Interviewer: The target is a KTSC domain-containing protein from Flavobacterium sp.: MKIFYTLLLLFLISNNSYSQNNCDQLPYSFSSYNEALKLVGNAKFSFVDYLNTSKSTVIQGAKYYSCDNKSGFMIIGVNNQRYIHQGVPINVWNNFKTAGSFGSFYNIYIKNNYQLSLK

The starting nanobody, numbered sequentially like the target, is: DVQLVESGGGSVQAGGSLRLSCAASGKLSRPYAMGWFRQAPGKEREGVAAGISYYDITYYADSVKGRFTVSLDNAENTVYLQMNSLKPEDTALYYCAARPRTGFRYLREEVYDYWGQGTQVTVSS

Co-folded model of the target and the binder:
């Protein structure tokens, strides 16, 4: 009971306070792929959007995170692996969402572009 | 390396217009970013305007929105800054900057890898 309340309080505080690393404070280069997934996944963005991929067995979700509604990060699940792209223009994201094949669009227009900047 | 050559600076009366240009030579990936920064005497250098090549995506400092327009000529790897309704506060050394690929926070000088030597803009009362 007390441990459950403690976990709930930490969860609530976490939702308000610790997820508030503003996207303006993100580094423009990262020390690792895992660091980028963690920092981007936990930062506050002004625009966050999702691609529903329930009809795809290859693409297991995609999420777009933008600080300026013009360009942003994309975290995407592909074959049970997560990938992160940096500097994805919002036009590319919007076209991705309306693609006839999510897998084909990703492979042609995103996969080998917009690579994460590593230190 | 990428080399940047600025032109178009000069002196005008308040309310006047100037057009700056900056041509990039060397290898730039597609897409890339270019931007304009300025430094007035005794002040820190600040971002003015920037754009991403091959996409119609631009960024402006609040102090210049509606007066300045940035545009990129992708064929010439050239960025322009059309400066209208100039004010004395716009007096500064204006620098061109380039990032050879897309990045993040395009009005921050830390994003850019290559810089021009600057062109002076002077706006008299």
């Amino acid at each position: 009971m007390k441990i459950f309340y403690t976990l709930l309080l930490l969860f609530l505080i976490s939702n308000n306070s610790y997820s508030q690393n503003n996207c303006d404070q993100l580094p423009y280069s990262f020390s690792s792929y895992n660091e980028a997934l963690k920092l981007v996944g936990n930062a506050k963005f002004s625009f966050v959007d999702y691609l529903n991929t329930s009809k795809s067995t290859v693409i297991q979700g995609a999420k777009y995170y933008s600080c300026d509604n013009k360009s942003g990060f994309m975290i995407i699940g592909v074959n049970n692996q997560r990938y992160i792209h940096q500097g994805v223009p919002i036009n590319v994201w919007n076209n991705f969402k309306t693609a006839g094949s999510f897998g084909s669009f990703y492979n042609i227009y995103i996969k080998n572009n917009y690579q994460l900047s590593l230190k | 390396d990428v080399q940047l050559v600025e032109s178009g600076g000069g002196s005008v009366q308040a309310g006047g217009s100037l057009r700056l240009s900056c041509a990039a030579s060397g290898k730039l990936s597609r897409p890339y970013a270019m931007g304009w920064f300025r430094q007035a005497p005794g002040k820190e250098r600040e971002g003015v305007a920037a754009g991403i090549s091959y996409y119609d995506i631009t960024y402006y400092a609040d102090s210049v929105k509606g007066r300045f327009t940035v545009s990129l000529d992708n064929a010439e790897n050239t960025v322009y800054l059309q400066m209208n309704s100039l004010k004395p506060e716009d007096t500064a050394l204006y620098y061109c900057a380039a990032r050879p690929r897309t990045g993040f926070r395009y009005l921050r000088e830390e994003v850019y890898d290559y810089w021009g030597q600057g062109t002076q803009v002077t706006v008299s009362s």

Designer: Every structure and binding outcome here is a computed prediction, and none is a measurement.

Interviewer: The first candidate is F104W. Is it predicted to outperform the starting design, our baseline, at binding?

Designer: No, it underperforms. The binder's Phe104, in CDR3, packs against the target's Leu26, Cys67 and Phe73. Tryptophan leaves the placement uncertain, perhaps because its larger ring suits that hydrophobic patch poorly.

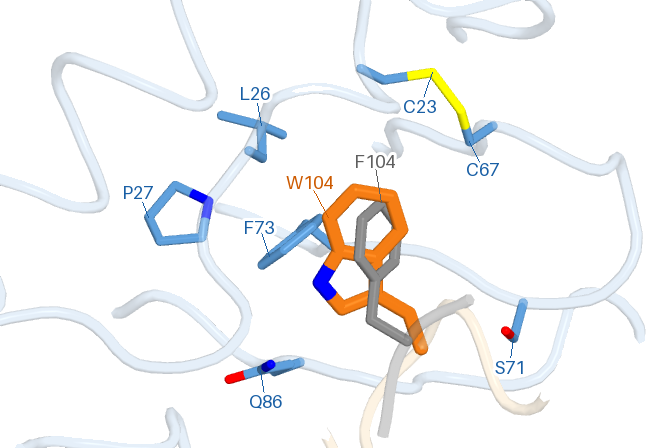
F104W near the target's Leu26, Cys67 and Phe73, with the old side chain gray, the new one orange and target residues blue. Here and below, any dashes link polar atoms that lie close in one sampled model; the text follows the consensus of the predictions, so the two can differ.

Interviewer: Judge G103L with F104W: does predicted binding drop?

Designer: Yes, it drops. The binder's Gly103, also in CDR3, only grazes the target's Gly87. With both neighbors enlarged, no dependable binding arrangement emerges, and tryptophan alone already does that.

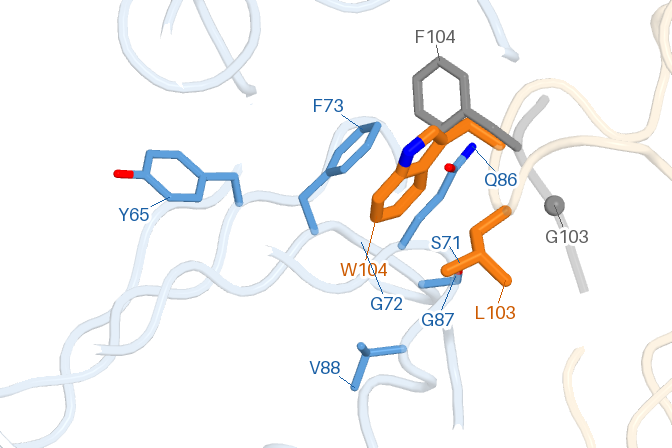
F104W and G103L, laid onto the baseline's pose, near the target's Phe73, Gln86 and Gly87.

Interviewer: How does I57L with G103V stack up on predicted binding?

Designer: Behind the baseline. The binder's Ile57, in CDR2, rests on the target's Lys70 and Pro89. Leucine branches differently, and valine restricts the backbone at 103. Either might account for the unsettled docking.

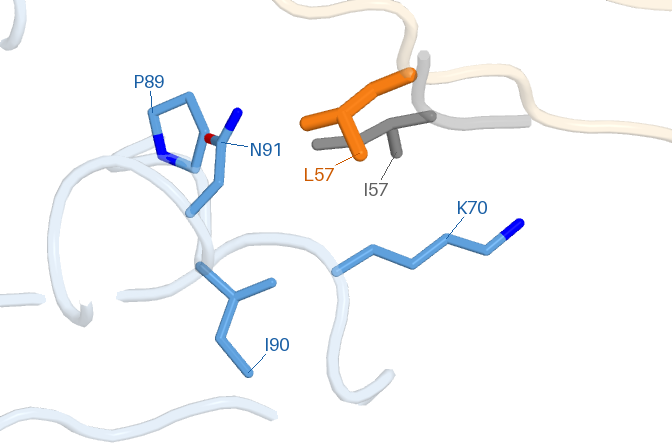
I57L near the target's Lys70 and Pro89.

Interviewer: Would G103L alone change predicted binding?

Designer: Yes, it weakens it. Glycine's light touch on the target's Gly87 gives way to no reliable placement, so this version of the loop apparently accommodates leucine poorly.

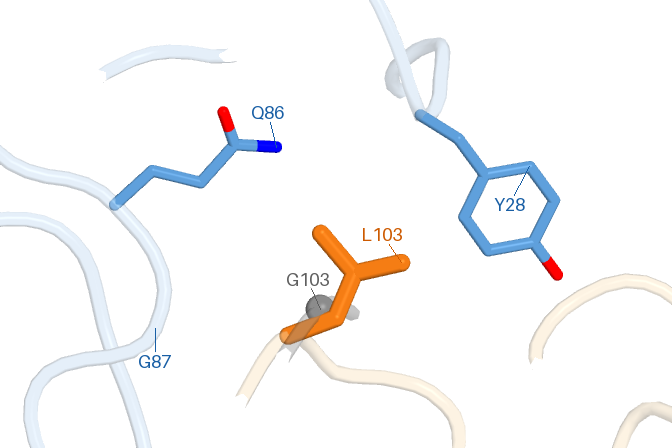
G103L near the target's Tyr28, Gln86 and Gly87.

Interviewer: Is G103L with R108K expected to outperform the baseline?

Designer: No, it underperforms. The binder's Arg108, in CDR3, has no lasting target contact, and lysine keeps its charge. The docking stays as doubtful as with leucine alone.

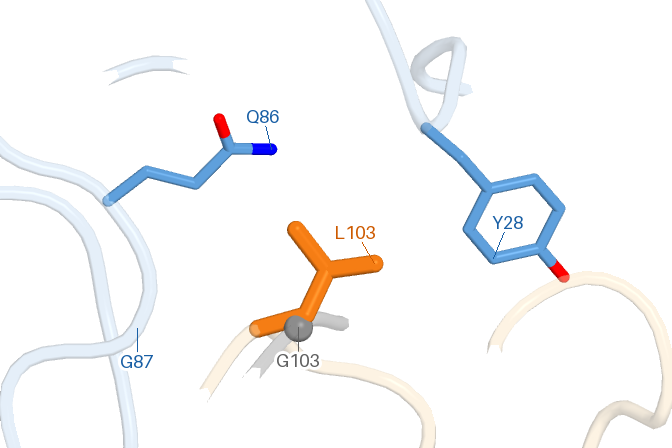
G103L beside the target's Tyr28, Gln86 and Gly87.

Interviewer: Judge L28N with T102P: does predicted binding drop?

Designer: No, it climbs, and this becomes the baseline. The binder's position 28, in CDR1, has no steady contact either way. In CDR3, Thr102 packs on the target's Gly87 and hydrogen-bonds to its backbone. Pro102 keeps that packing, reaches Tyr114 and makes a backbone hydrogen bond to Gln86.

The binder's Tyr32 also replaces Pro31 against the target's Tyr114, Phe104 trades the target's Cys67 for Tyr28, and Arg105 gains a salt bridge to the target's Asp24. Proline may stiffen the loop helpfully, though neither swap is isolated.

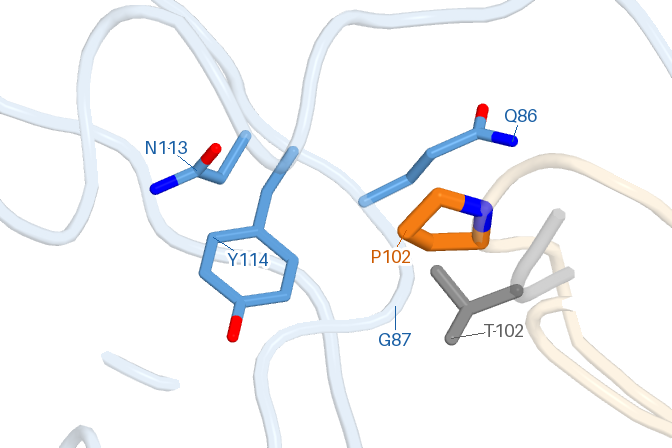
T102P near the target's Gln86, Gly87 and Tyr114.

Interviewer: How does P102N stack up on predicted binding?

Designer: Far behind. Proline's contacts with the target's Gln86, Gly87 and Tyr114 give way to an uncertain complex. Asparagine is more flexible and polar, so the ring's rigidity or packing probably matters.

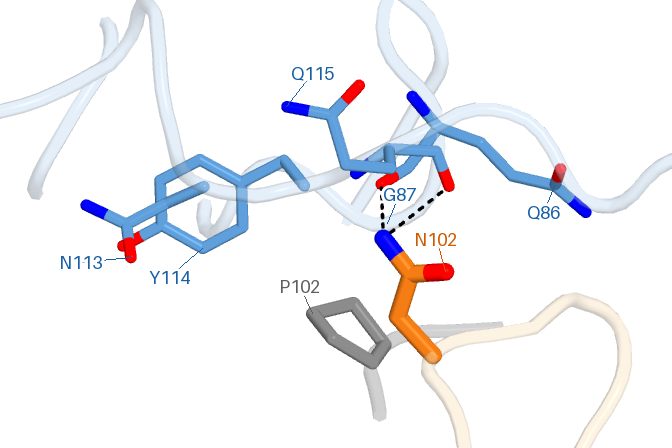
P102N near the target's Gln86, Gly87 and Tyr114.

Interviewer: Would Y32R with G103V change predicted binding?

Designer: Yes, it weakens it greatly, with no clear docking. In the baseline, the binder's Tyr32 in CDR1 packs on the target's Tyr114 and hydrogen-bonds to the Gly87 backbone, while Gly103 brushes Gln86 and Gly87. Losing the ring, constraining the loop or both could be responsible.

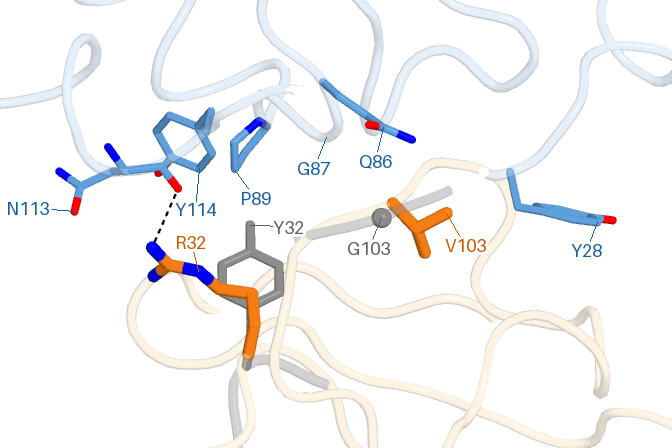
Y32R and G103V near the target's Gln86, Gly87 and Tyr114.

Interviewer: Is R101K with F104W predicted to outperform the baseline?

Designer: No, it underperforms, and its placement is unreliable. The binder's Arg101, in CDR3, has no consistent target contact, whereas Phe104 sits against the target's Leu26, Tyr28 and Phe73. Tryptophan is the likelier cause, given its earlier showing alone.

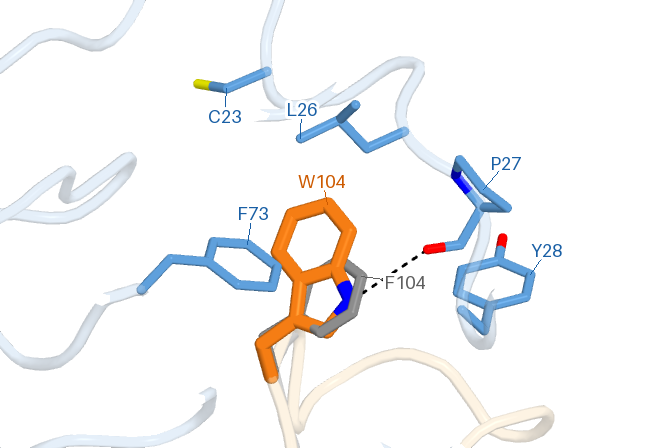
F104W near the target's Leu26, Tyr28 and Phe73.

Interviewer: Judge P100E with G103L: does predicted binding drop?

Designer: No, it climbs, so both swaps enter the baseline. The binder's Leu103 now packs on the target's Tyr28, which glycine does not reach. Position 100, in CDR3, has no steady contact before or after. The gain comes despite lost hydrogen bonds from the binder's Tyr59, Arg99 and Pro102 to the target's Ser71, Ser117 and Gln86, respectively.

Leucine fares poorly in the starting loop, so context matters. Removing proline at 100, having it at 102, or both may make room for it.

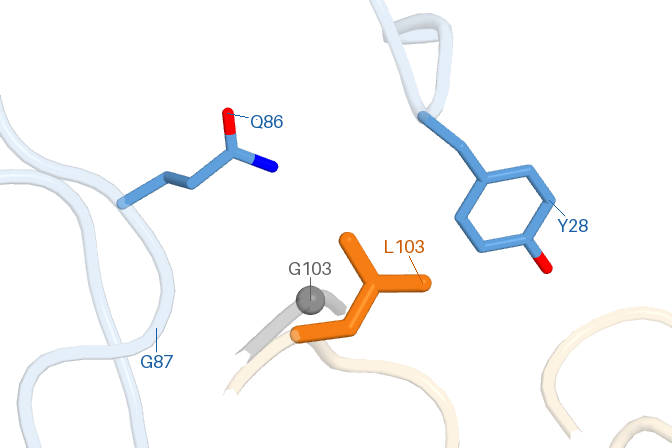
G103L near the target's Tyr28, Gln86 and Gly87.

Interviewer: How does Y55H with Y59V stack up on predicted binding?

Designer: Far behind. In CDR2, the binder's Tyr55 covers the target's Pro89, Asn91 and Val92, and Tyr59 lies against the target's Lys70. Both replacements are smaller, and reduced packing may be why the complex is poorly defined.

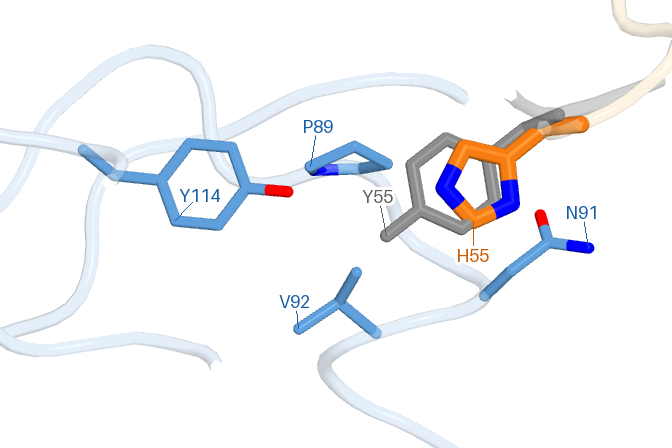
Y55H, laid onto the baseline's pose, near the target's Pro89, Asn91 and Val92.

Interviewer: Would Y59A with L103Q change predicted binding?

Designer: Yes, it makes it much weaker, with no trustworthy placement. Alanine removes the ring that meets the target's Lys70, and glutamine puts a polar group where leucine meets the target's Tyr28. Their shares of the loss can't be separated.

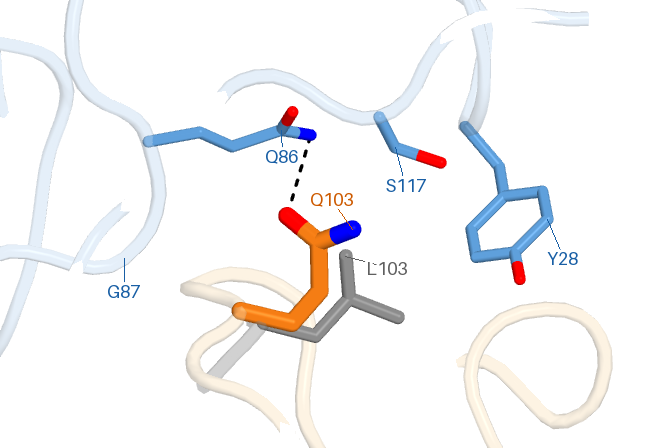
L103Q near the target's Tyr28, Gln86 and Gly87.

Interviewer: Is F104W alone predicted to outperform this baseline?

Designer: No, it underperforms badly. The binder's Phe104 touches the target's Tyr28 and Phe73. Trp104 keeps Phe73 and reaches Cys23, Leu26 and Cys67, but leaves Tyr28. The binder's Leu103 picks up the target's Gln86, while Pro102 loses Gly87. The bigger ring may displace the loop, so touching more residues need not mean fitting better.

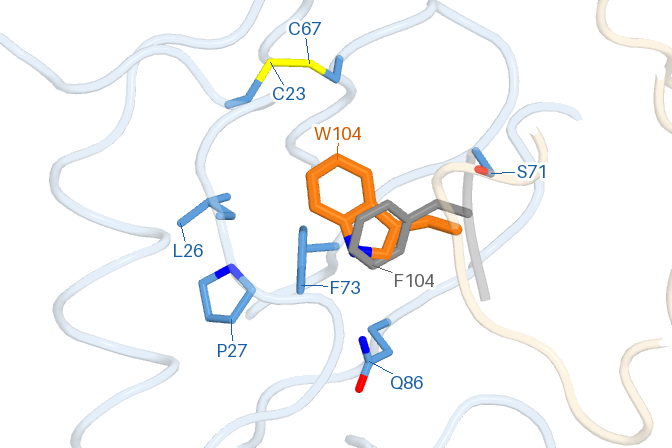
F104W near the target's Cys23, Leu26, Cys67 and Phe73.

Interviewer: Judge R105N with R108K: does predicted binding drop?

Designer: Yes, steeply, and the docking becomes uncertain. The binder's Arg105, in CDR3, hydrogen-bonds to the target's backbone at Cys23, Asp24 and Leu26 and packs on Asp24 and Tyr28. Arg108 merely skims that tyrosine. Short, neutral asparagine is unlikely to reproduce the network, making it the main suspect.

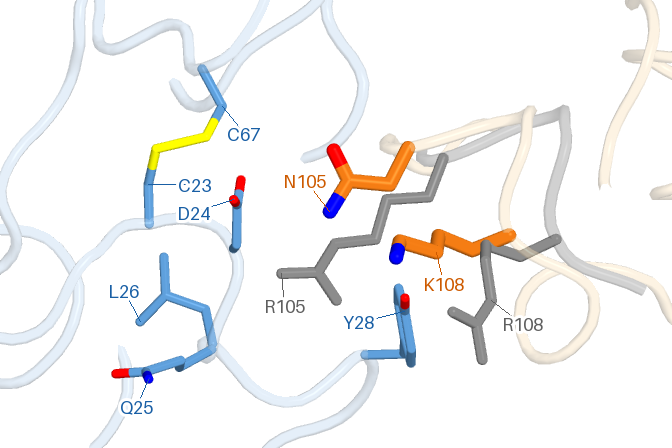
R105N and R108K near the target's Cys23, Asp24, Leu26 and Tyr28.

Interviewer: How does Y32P with L103F stack up on predicted binding?

Designer: Far behind. Proline at the binder's position 32 gives up tyrosine's packing on the target's Tyr114. Phe103 keeps the target's Tyr28, adds Gln86 and makes a backbone hydrogen bond to Ser71, and Pro102 regains its bond to Gln86. However, the binder's Phe104 loses the target's Tyr28, and Arg105 loses its bond to Cys23. These losses may outweigh the gains, with either swap potentially responsible.

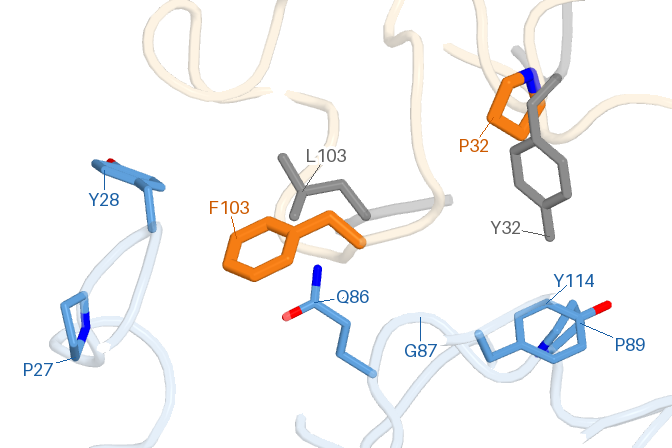
L103F and Y32P near the target's Tyr28, Gln86 and Tyr114.

Interviewer: Would Y59E change predicted binding?

Designer: Yes, it weakens it sharply, leaving no convincing placement. Glutamate could in principle pair with the target's Lys70, but it removes the ring packed against that lysine and brings negative charge near the target's Asp68. Both plausibly hurt.

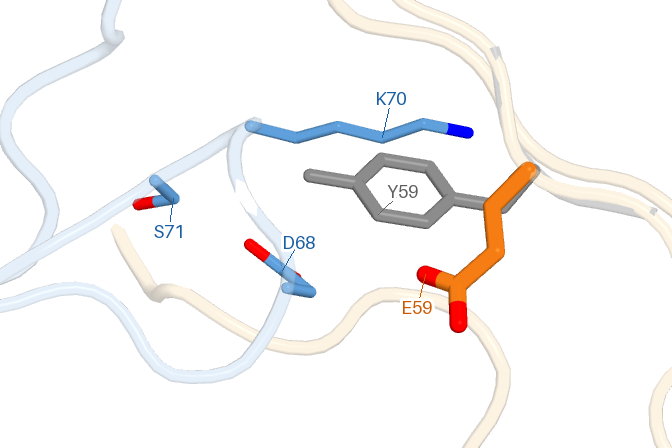
Y59E, laid onto the baseline's pose, near the target's Asp68, Lys70 and Ser71.

Interviewer: Is Y59W predicted to outperform the baseline?

Designer: Yes, it outperforms and becomes the baseline. The binder's Trp59 keeps tyrosine's packing on the target's Lys70 and adds a hydrogen bond to Asp68. A broad ring with an NH donor seems well suited to that pair. Elsewhere, the binder's Ile52 gains packing on the target's Pro89 and Arg105 gains a hydrogen bond to Tyr28, while Pro102 loses Gly87.

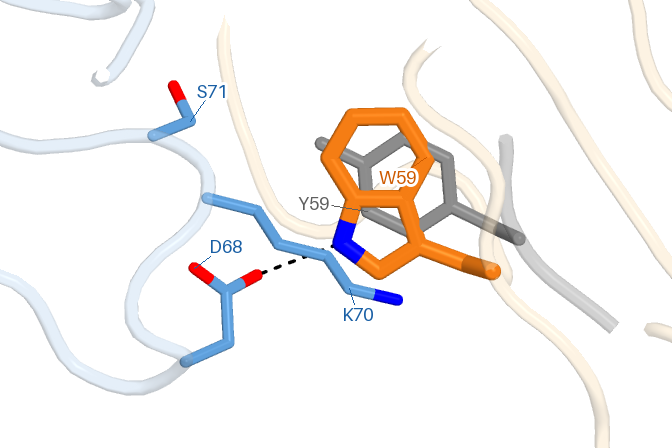
Y59W near the target's Asp68, Lys70 and Ser71.

Interviewer: Judge R105S with R108H: does predicted binding drop?

Designer: Yes, a long way. The binder's Ser105 still packs on the target's Tyr28 but loses arginine's hydrogen bonds to it and to the backbone of Cys23, Asp24 and Leu26. His108 packs on and hydrogen-bonds to Tyr28, which Arg108 only brushes, and Leu103 reaches the target's Gln86. These additions apparently cannot replace the arginine network.

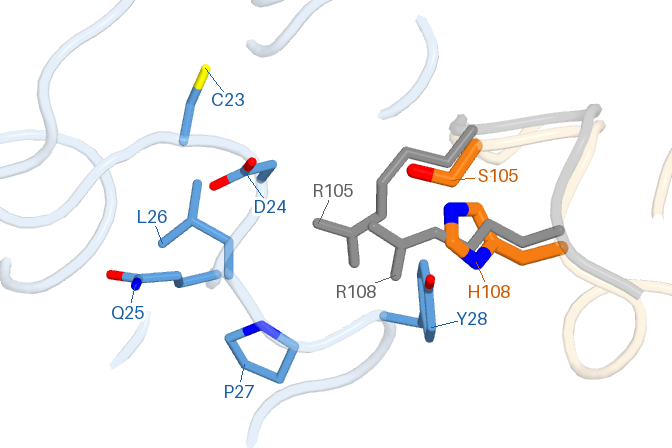
R105S and R108H near the target's Cys23, Asp24, Leu26 and Tyr28.

Interviewer: Which design is best overall?

Designer: The one carrying L28N, Y59W, P100E, T102P and G103L. It is predicted to bind far better than the start, with a confidently modelled interface. Its sequence is: DVQLVESGGGSVQAGGSLRLSCAASGKNSRPYAMGWFRQAPGKEREGVAAGISYYDITWYADSVKGRFTVSLDNAENTVYLQMNSLKPEDTALYYCAARERPLFRYLREEVYDYWGQGTQVTVSS

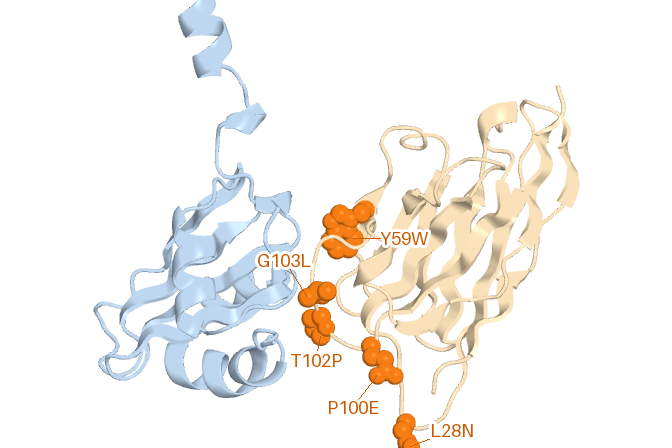
The final complex, with the target pale blue, the binder pale orange and side chains that differ from the start as orange spheres.

Interviewer: What does this target want from a binder?

Designer: The predictions favor close packing around the target's Tyr28, supplied by the binder's Leu103, Phe104, Arg105, Glu110 and Val111. Position 104 does best with phenylalanine, which also meets the target's Phe73. Position 105 appears to need arginine's reach and hydrogen-bond donors for the target's backbone at Cys23, Asp24 and Leu26. Proline is favored at 102, against the target's Tyr114, and leucine at 103 appears in an improvement only alongside Glu100 and Pro102.

In CDR2, they favor an aromatic hydrogen-bond donor at 59, preferably tryptophan, facing the target's Asp68 and Lys70. The binder's Ile52, Tyr55 and Ile57 supply hydrophobic cover for the target's Pro89, and Thr58 makes a backbone hydrogen bond to Lys70.

They disfavor tryptophan at 104, asparagine at 102 and glutamate at 59. Shrinking 55, 59 or 105, or replacing the binder's Tyr32, also looks costly, though that evidence comes from paired swaps.